Researcher: The target is a helicase associated protein from Streptomycetaceae, possibly just one domain. Its site combines helices and loops, with hydrophobic side chains flanked by charged ones.

Target sequence: MEEIDPWWCPTWPITWQRTYAVARLWWLEADGQVDWTRLPEDTVFEGEQLGRWVKAQRGGWPGLEADQQDLLAAIGIAEDPELVAAKAATEAKPKVSRVERFQQGLAAFAAFVEREGHTRVPRSHREDGTALGAWVNNQKARQDKLTDEQRGQLAALGVEWA

Starting minibinder, 76 residues: SREAIERRKDLLLKKYQYFAAYAKLIKQKFKEYLAKKGGKADPKKAKEYRESIARFIKRSRLARATFLRLKRELAQ

Predicted structure:
């Protein structure tokens, strides 16, 4: 017990090594008989989000250092090809600035208003690949976080801010 | 059963020792980090060290308290 973890590495995130210690305890208490693929994502153990953390390690496997991969493998945690592929697909999507996203939504809203003659967008309405109904509702819910210019642009299309 | 309580007591003793050893290790690594960095220590990393030490101490204390409670129950 005095040599619990001879490979504790301070140059890694401390929270990573803290959670790994908890995952290792789980594995030790099960006498090495753990099927990590069946661990529920919402599993909490010793105050750590163990299920979520394990899923993140398995899905982010290519981004781990070799020594981290070795430590995970030592307790039976392995890469999940489906999660890795899903994460890669998400990260391959173009990053769009917040301003660009607003302008894309605004353009879709302008097209709707020009075509329909009013601002009453159904909640489920999609416009040219934009979830416009949801977008409009979100802008109304976050009006305090919009700039004066953004509020003015929406007001020009017929949104009432009062 | 008495056998189930005895097994759980033994597991809690091991858990106590596990977390106590980690708290000691992290304290030592934190001292080494501060000595190496001096006044240039990153406040965020220092906070993570302190929080992690506190979590391991808390886990250790809870396991020890439960161990002692079960030990008393078996003595009855």
């Amino acid at each position: 017990m005095e040599e619990i973890d001879p490979w504790w590495c301070p140059t890694w995130p401390i929270t990573w090594q803290r959670t790994y210690a908890v995952a290792r305890l789980w594995w030790l208490e099960a006498d090495g008989q753990v099927d990590w693929t069946r661990l529920p994502e919402d599993t909490v153990f010793e105050g750590e989000q163990l299920g979520r953390w394990v899923k993140a390690q398995r899905g982010g496997w290519p981004g781990l250092e070799a020594d981290q991969q070795d430590l995970l493998a030592a307790i039976g945690i392995a890469e999940d090809p489906e999660l890795v592929a899903a994460k890669a697909a998400t990260e391959a999507k173009p990053k769009v600035s917040r301003v660009e996203r607003f302008q894309q939504g605004l353009a879709a809203f302008a097209a709707f208003v020009e075509r329909e003659g009013h601002t009453r967008v159904p909640r489920s309405h999609r416009e040219d690949g934009t979830a416009l109904g949801a977008w409009v509702n979100n802008q109304k819910a976050r009006q305090d976080k919009l700039t004066d210019e953004q509020r003015g642009q929406l007001a020009a299309l017929g949104v009432e801010w009062a | 059963s008495r056998e189930a309580i005895e097994r759980r007591k033994d597991l809690l003793l091991k858990k106590y020792q596990y977390f106590a050893a980690y708290a000691k290790l992290i304290k030592q690594k934190f001292k080494e980090y501060l000595a190496k960095k001096g006044g240039k220590a990153d406040p965020k990393k220092a906070k993570e060290y302190r929080e992690s030490i506190a979590r391991f101490i808390k886990r250790s204390r809870l396991a020890r308290a439960t161990f002692l409670r079960l030990k008393r129950e078996l003595a009855q």

Modeller: All the structures and outcomes here are computed predictions, untested by experiment. Each design is compared with the reference, the best so far.

Researcher: In binder helix 1, Y22 contacts target I4, W8 and A21 and hydrogen-bonds to D5. What does Y22R do?

Modeller: It is predicted to weaken binding. No reliable pose emerges, but a charge probably suits this largely hydrophobic patch poorly.

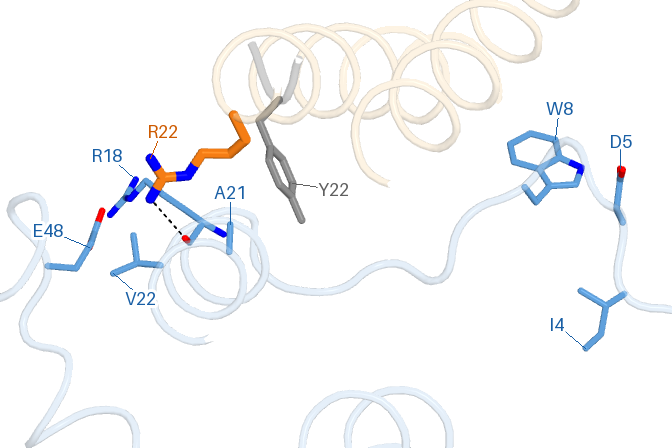
Y22R near target I4, D5, W8 and A21, with the old side chain gray, the new orange and target residues blue. Here and below, any dashes link polar atoms that lie close in one sampled model; the discussion ignores those that don't recur across predictions.

Researcher: And I26E, where isoleucine rests against target W8?

Modeller: It scores below the reference. Its placement is uncertain; glutamate is presumably a poor partner for tryptophan's ring.

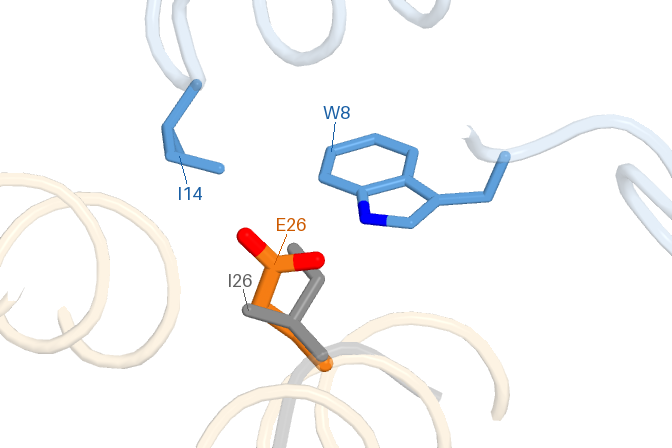
I26E overlaid on the reference pose, near target W8 and I14.

Researcher: What about Y18R with Y22H? Y18 touches target M1, I4, A21 and L25 and hydrogen-bonds to A21's backbone, adjoining Y22's patch.

Modeller: The calculation disfavors the pair and leaves the pose unresolved. Lost tyrosine packing at either position could be responsible.

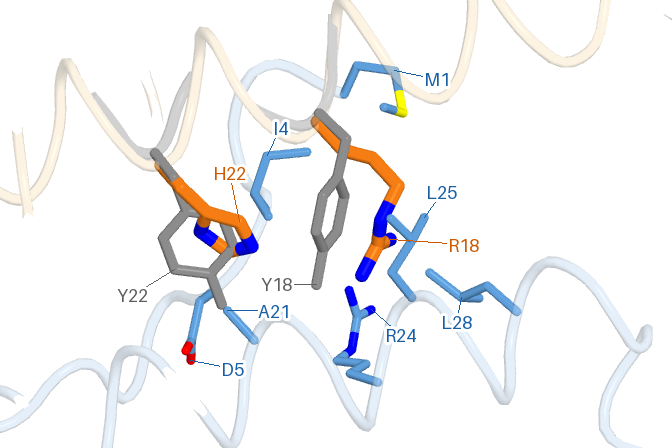
Y18R and Y22H overlaid on the reference pose, near target I4, A21 and L25.

Researcher: In helix 2, binder E48 lies against target I14. How does E48F fare?

Modeller: It is expected to reduce affinity. Without a dependable pose, contacts cannot explain why.

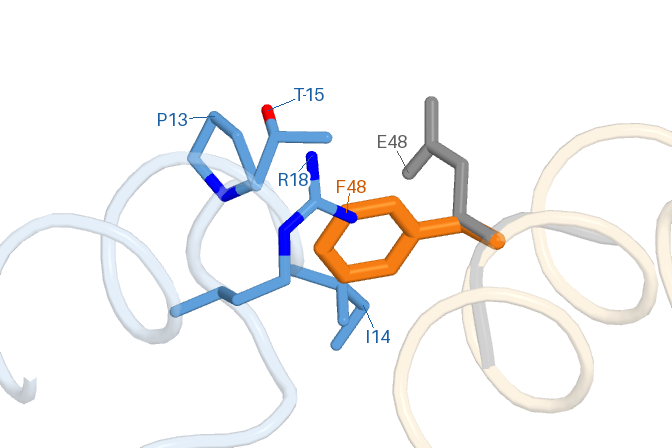
E48F overlaid on the reference pose, near target P13 and I14.

Researcher: And S52Y with R59N? S52 hydrogen-bonds to target R18, while R59 bonds to target E46's backbone and salt-bridges to target E48.

Modeller: This design scores below the reference and cannot be placed reliably. Crowding at 52 or a lost charge pair at 59 might contribute.

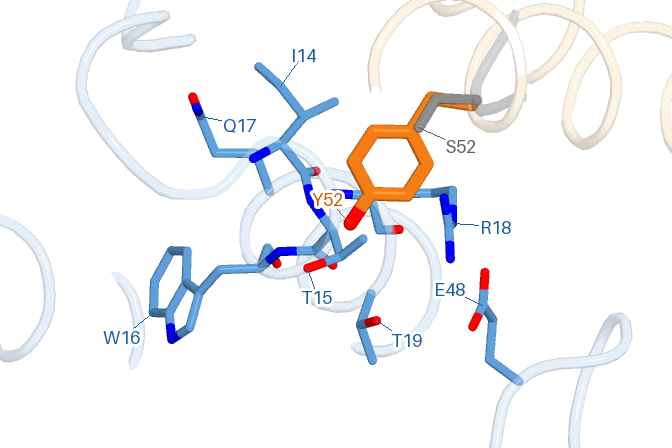
S52Y overlaid on the reference pose, near target I14 and R18.

Researcher: What of K15R with K45R? K15 touches target L25 and salt-bridges to E29 and E46; K45, in helix 2, hydrogen-bonds to target P10's backbone.

Modeller: The modelled interface improves greatly, and both changes enter the reference. R15 keeps those contacts and adds target F45, while R45 adds target I14 and a bond to W12's backbone. Arginine's longer reach and broad charged tip may help at either position.

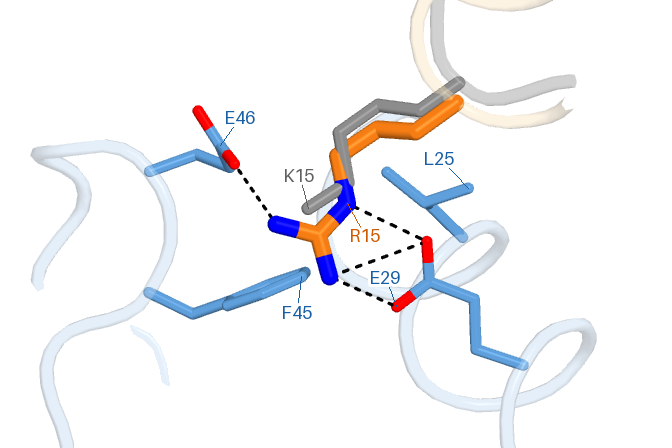
K15R among target L25, E29, F45 and E46.

Researcher: How about L11I with Y18F? L11 touches target E29. Y18 now contacts target A21, L25 and L28, still bonding to A21's backbone.

Modeller: Together they are predicted to weaken binding. Both retain their packing partners, but phenylalanine lacks the hydroxyl for that bond, a plausible cost. Binder S52 also loses packing against target R18.

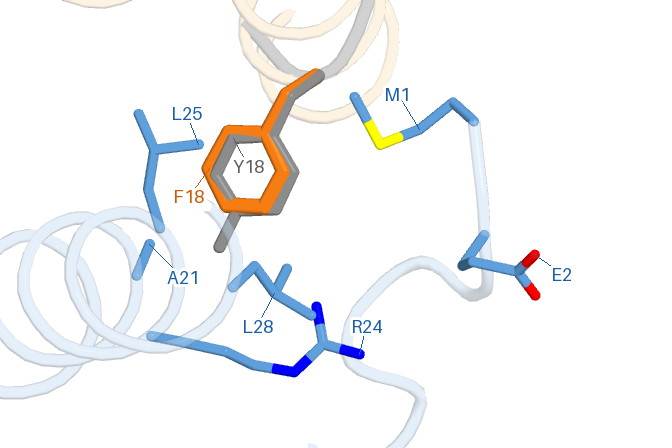
Y18F beside target A21, L25 and L28.

Researcher: And K24T with R59E? K24 has no consistent target contact, whereas R59 engages target E46 and E48.

Modeller: The pair is strongly disfavored by the calculation, with no trustworthy pose. Repulsion between E59 and those target glutamates seems likely, though that change is not isolated.

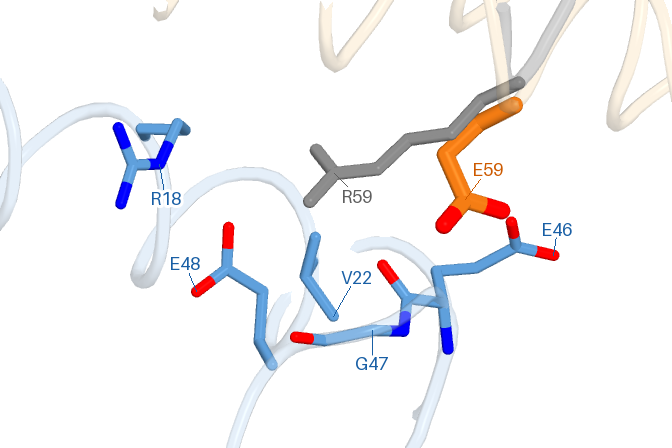
R59E overlaid on the reference pose, near target R18, E46 and E48.

Researcher: What about R15L with F19K? R15 bridges target E29 and E46, and F19 lies against target L25 and E46.

Modeller: Expected affinity drops sharply. The arrangement is uncertain, but removing salt bridges and an aromatic ring could both hurt.

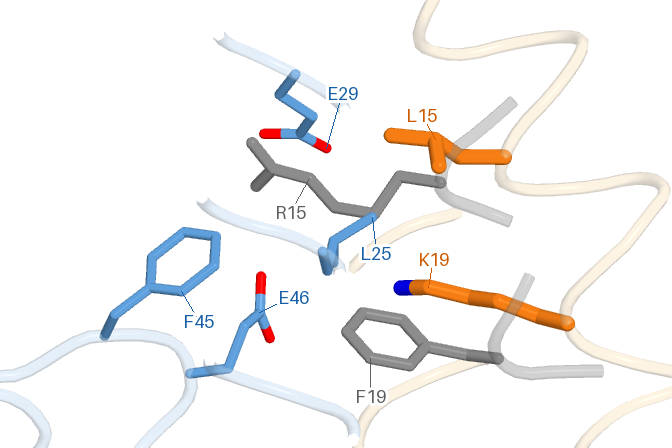
R15L and F19K overlaid on the reference pose, near target L25, E29 and E46.

Researcher: Binder A21 only grazes target I4. What happens with A21L?

Modeller: The modelled interface deteriorates. The binder shifts, L21 brushes target L106 and Q153, and packing is lost at target I4, R18 and E48. The larger side chain may not fit the original arrangement.

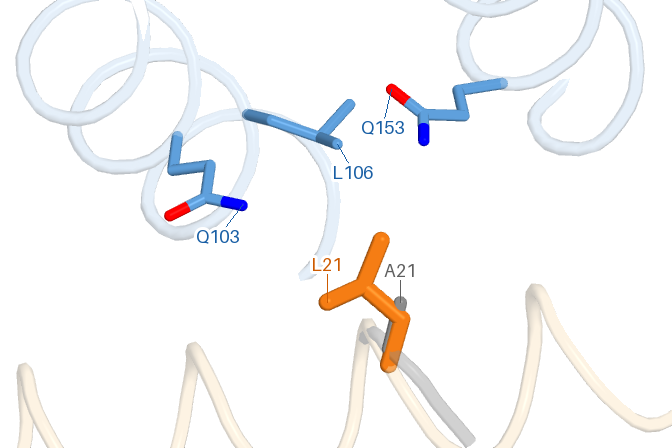
A21L near target Q103, L106 and Q153, with the old binder overlaid on the new pose.

Researcher: And R55Y with F56R? Both helix 2 residues touch target R18; R55 also salt-bridges to target E48, and F56 contacts target A21.

Modeller: That scores far below the reference, without a settled pose. One possibility is that R56 brings a repelling charge to target R18.

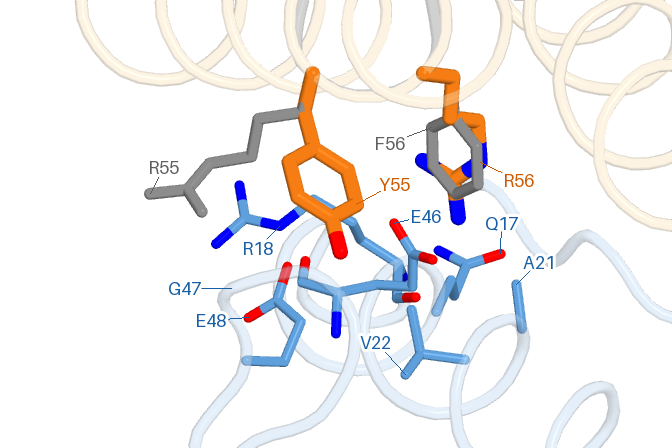
R55Y and F56R overlaid on the reference pose, near target R18, A21 and E48.

Researcher: What about Y22K with F56Q? Y22 now touches target I4, W7 and A21, and F56 covers target R18 and A21.

Modeller: Binding is predicted to weaken greatly. The geometry is unclear, but polar replacements probably sacrifice the aromatic cover around target A21.

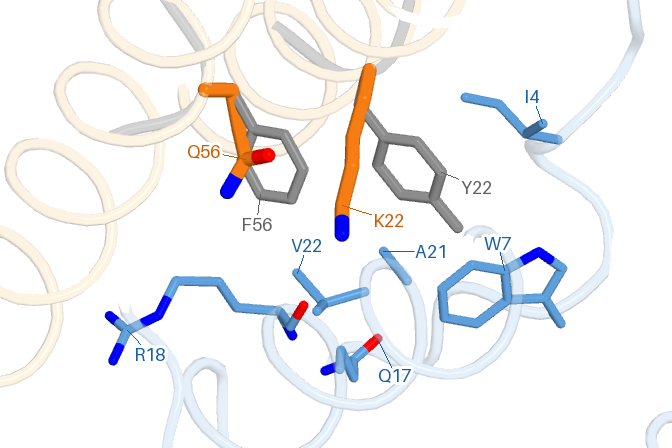
Y22K and F56Q overlaid on the reference pose, near target I4, W7, R18 and A21.

Researcher: And F19K alone, replacing the ring against target L25 and E46?

Modeller: The calculation strongly disfavors it and yields no reliable placement. This change is damaging even without R15L, suggesting that packing here matters more than a possible charge pair with target E46.

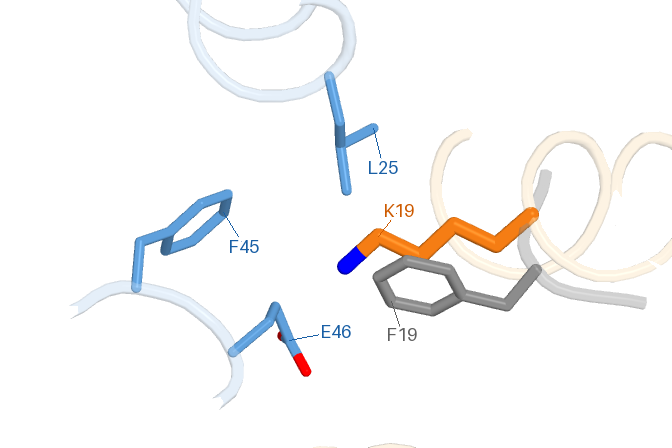
F19K overlaid on the reference pose, near target L25, F45 and E46.

Researcher: And R55Y alone? R55 pairs with target E48 and sits near the likewise positive target R18.

Modeller: It is predicted to strengthen binding and joins the reference. Y55 contacts target R18, V22 and E48 and hydrogen-bonds to E46's backbone. Binder R59 gains a salt bridge to target E46, though binder L25 and S52 lose some packing. Tyrosine probably relieves repulsion while filling space, which also implicates F56R in the earlier pair's result.

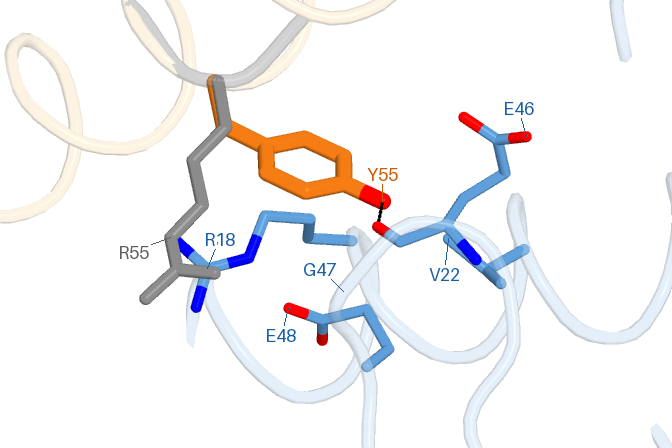
R55Y among target R18, V22, E46 and E48.

Researcher: Back at binder E48, against target I14, what does E48T do?

Modeller: It scores about level, so the reference stays. Threonine also touches target I14, suggesting that this contact needs no negative charge.

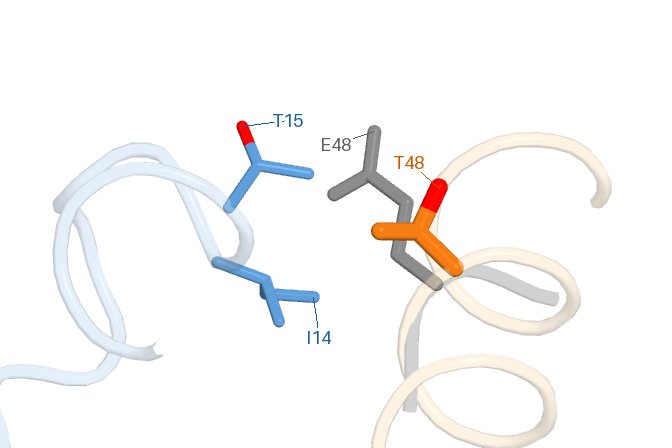
E48T beside target I14 and T15.

Researcher: How about R15M with S52N? R15 salt-bridges to target E29 and E46, and S52 hydrogen-bonds to target R18.

Modeller: The modelled interface deteriorates markedly, and the pose moves. M15 touches target L25 and E46 without salt bridges, N52 bonds to target Q17 and R18, and binder F19 loses its packing. New salt bridges elsewhere apparently cannot compensate, though neither change can be blamed alone.

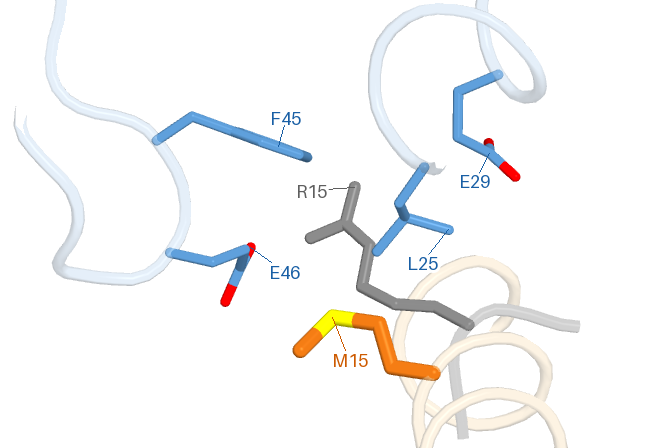
R15M near target L25, E29, F45 and E46.

Researcher: And R45K? R45 bonds to the backbone of target P10 and W12 and touches I14.

Modeller: Predicted binding is essentially unchanged, and the reference keeps R45. Lysine loses only the W12 bond, which suggests that K15R supplied most of the earlier joint gain.

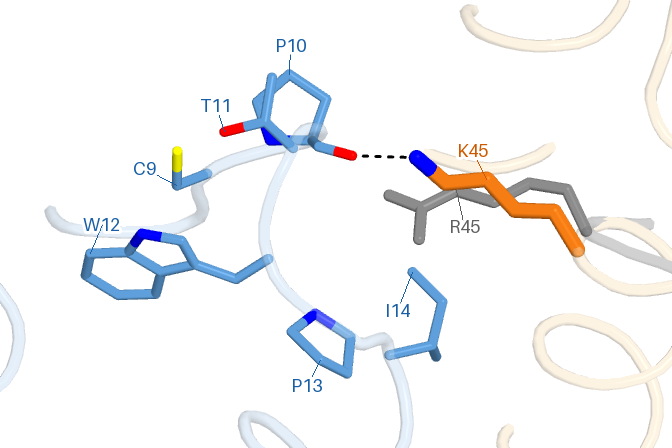
R45K beside target P10, W12 and I14.

Researcher: What about Y18M with Y55W? Y18 covers target A21, L25 and L28, Y55 covers target R18, V22 and E48, and each bonds to the target backbone.

Modeller: The design scores far below the reference. M18 retains only target L25, while W55 keeps its packing partners. Both backbone bonds vanish, as does binder S52's bond to target R18, and these losses plausibly add up.

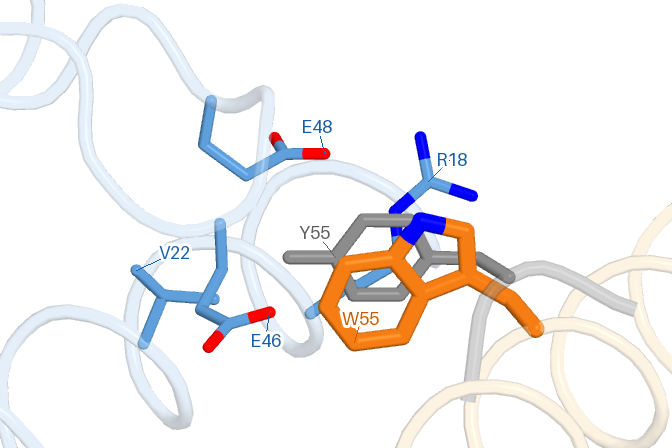
Y55W among target R18, V22, E46 and E48.

Researcher: Which design is best overall?

Modeller: The one carrying K15R, K45R and R55Y. It scores far above the start, and its interface is predicted with confidence.

Its sequence: SREAIERRKDLLLKRYQYFAAYAKLIKQKFKEYLAKKGGKADPKRAKEYRESIAYFIKRSRLARATFLRLKRELAQ

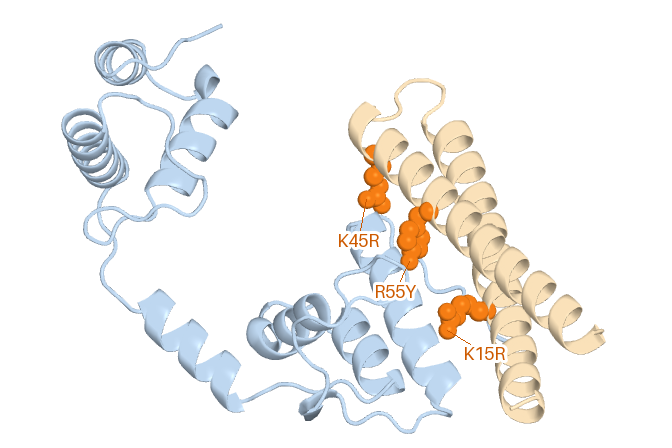
The whole complex, target pale blue and binder pale orange, with K15R, K45R and R55Y as orange spheres.

Researcher: What does this target want from a binder?

Modeller: On helix 1, the predictions favor arginine at 15 between target E29 and E46, phenylalanine at 19 against target L25, tyrosines at 18 and 22 around target A21, and hydrophobic I26 against target W8.

On helix 2, they favor tyrosine at 55, combining packing with a backbone hydrogen bond. Beside target R18, they support small, polar S52 and aromatic F56, with R59 facing the target's acidic loop, although those three preferences, like Y18, rest on paired changes. Position 45 accepts lysine or arginine, and 48 glutamate or threonine.

They disfavor added bulk at 21 or 48, removing positive charge at 15 or 59 in the pairs tried, and putting charged side chains on the hydrophobic contacts.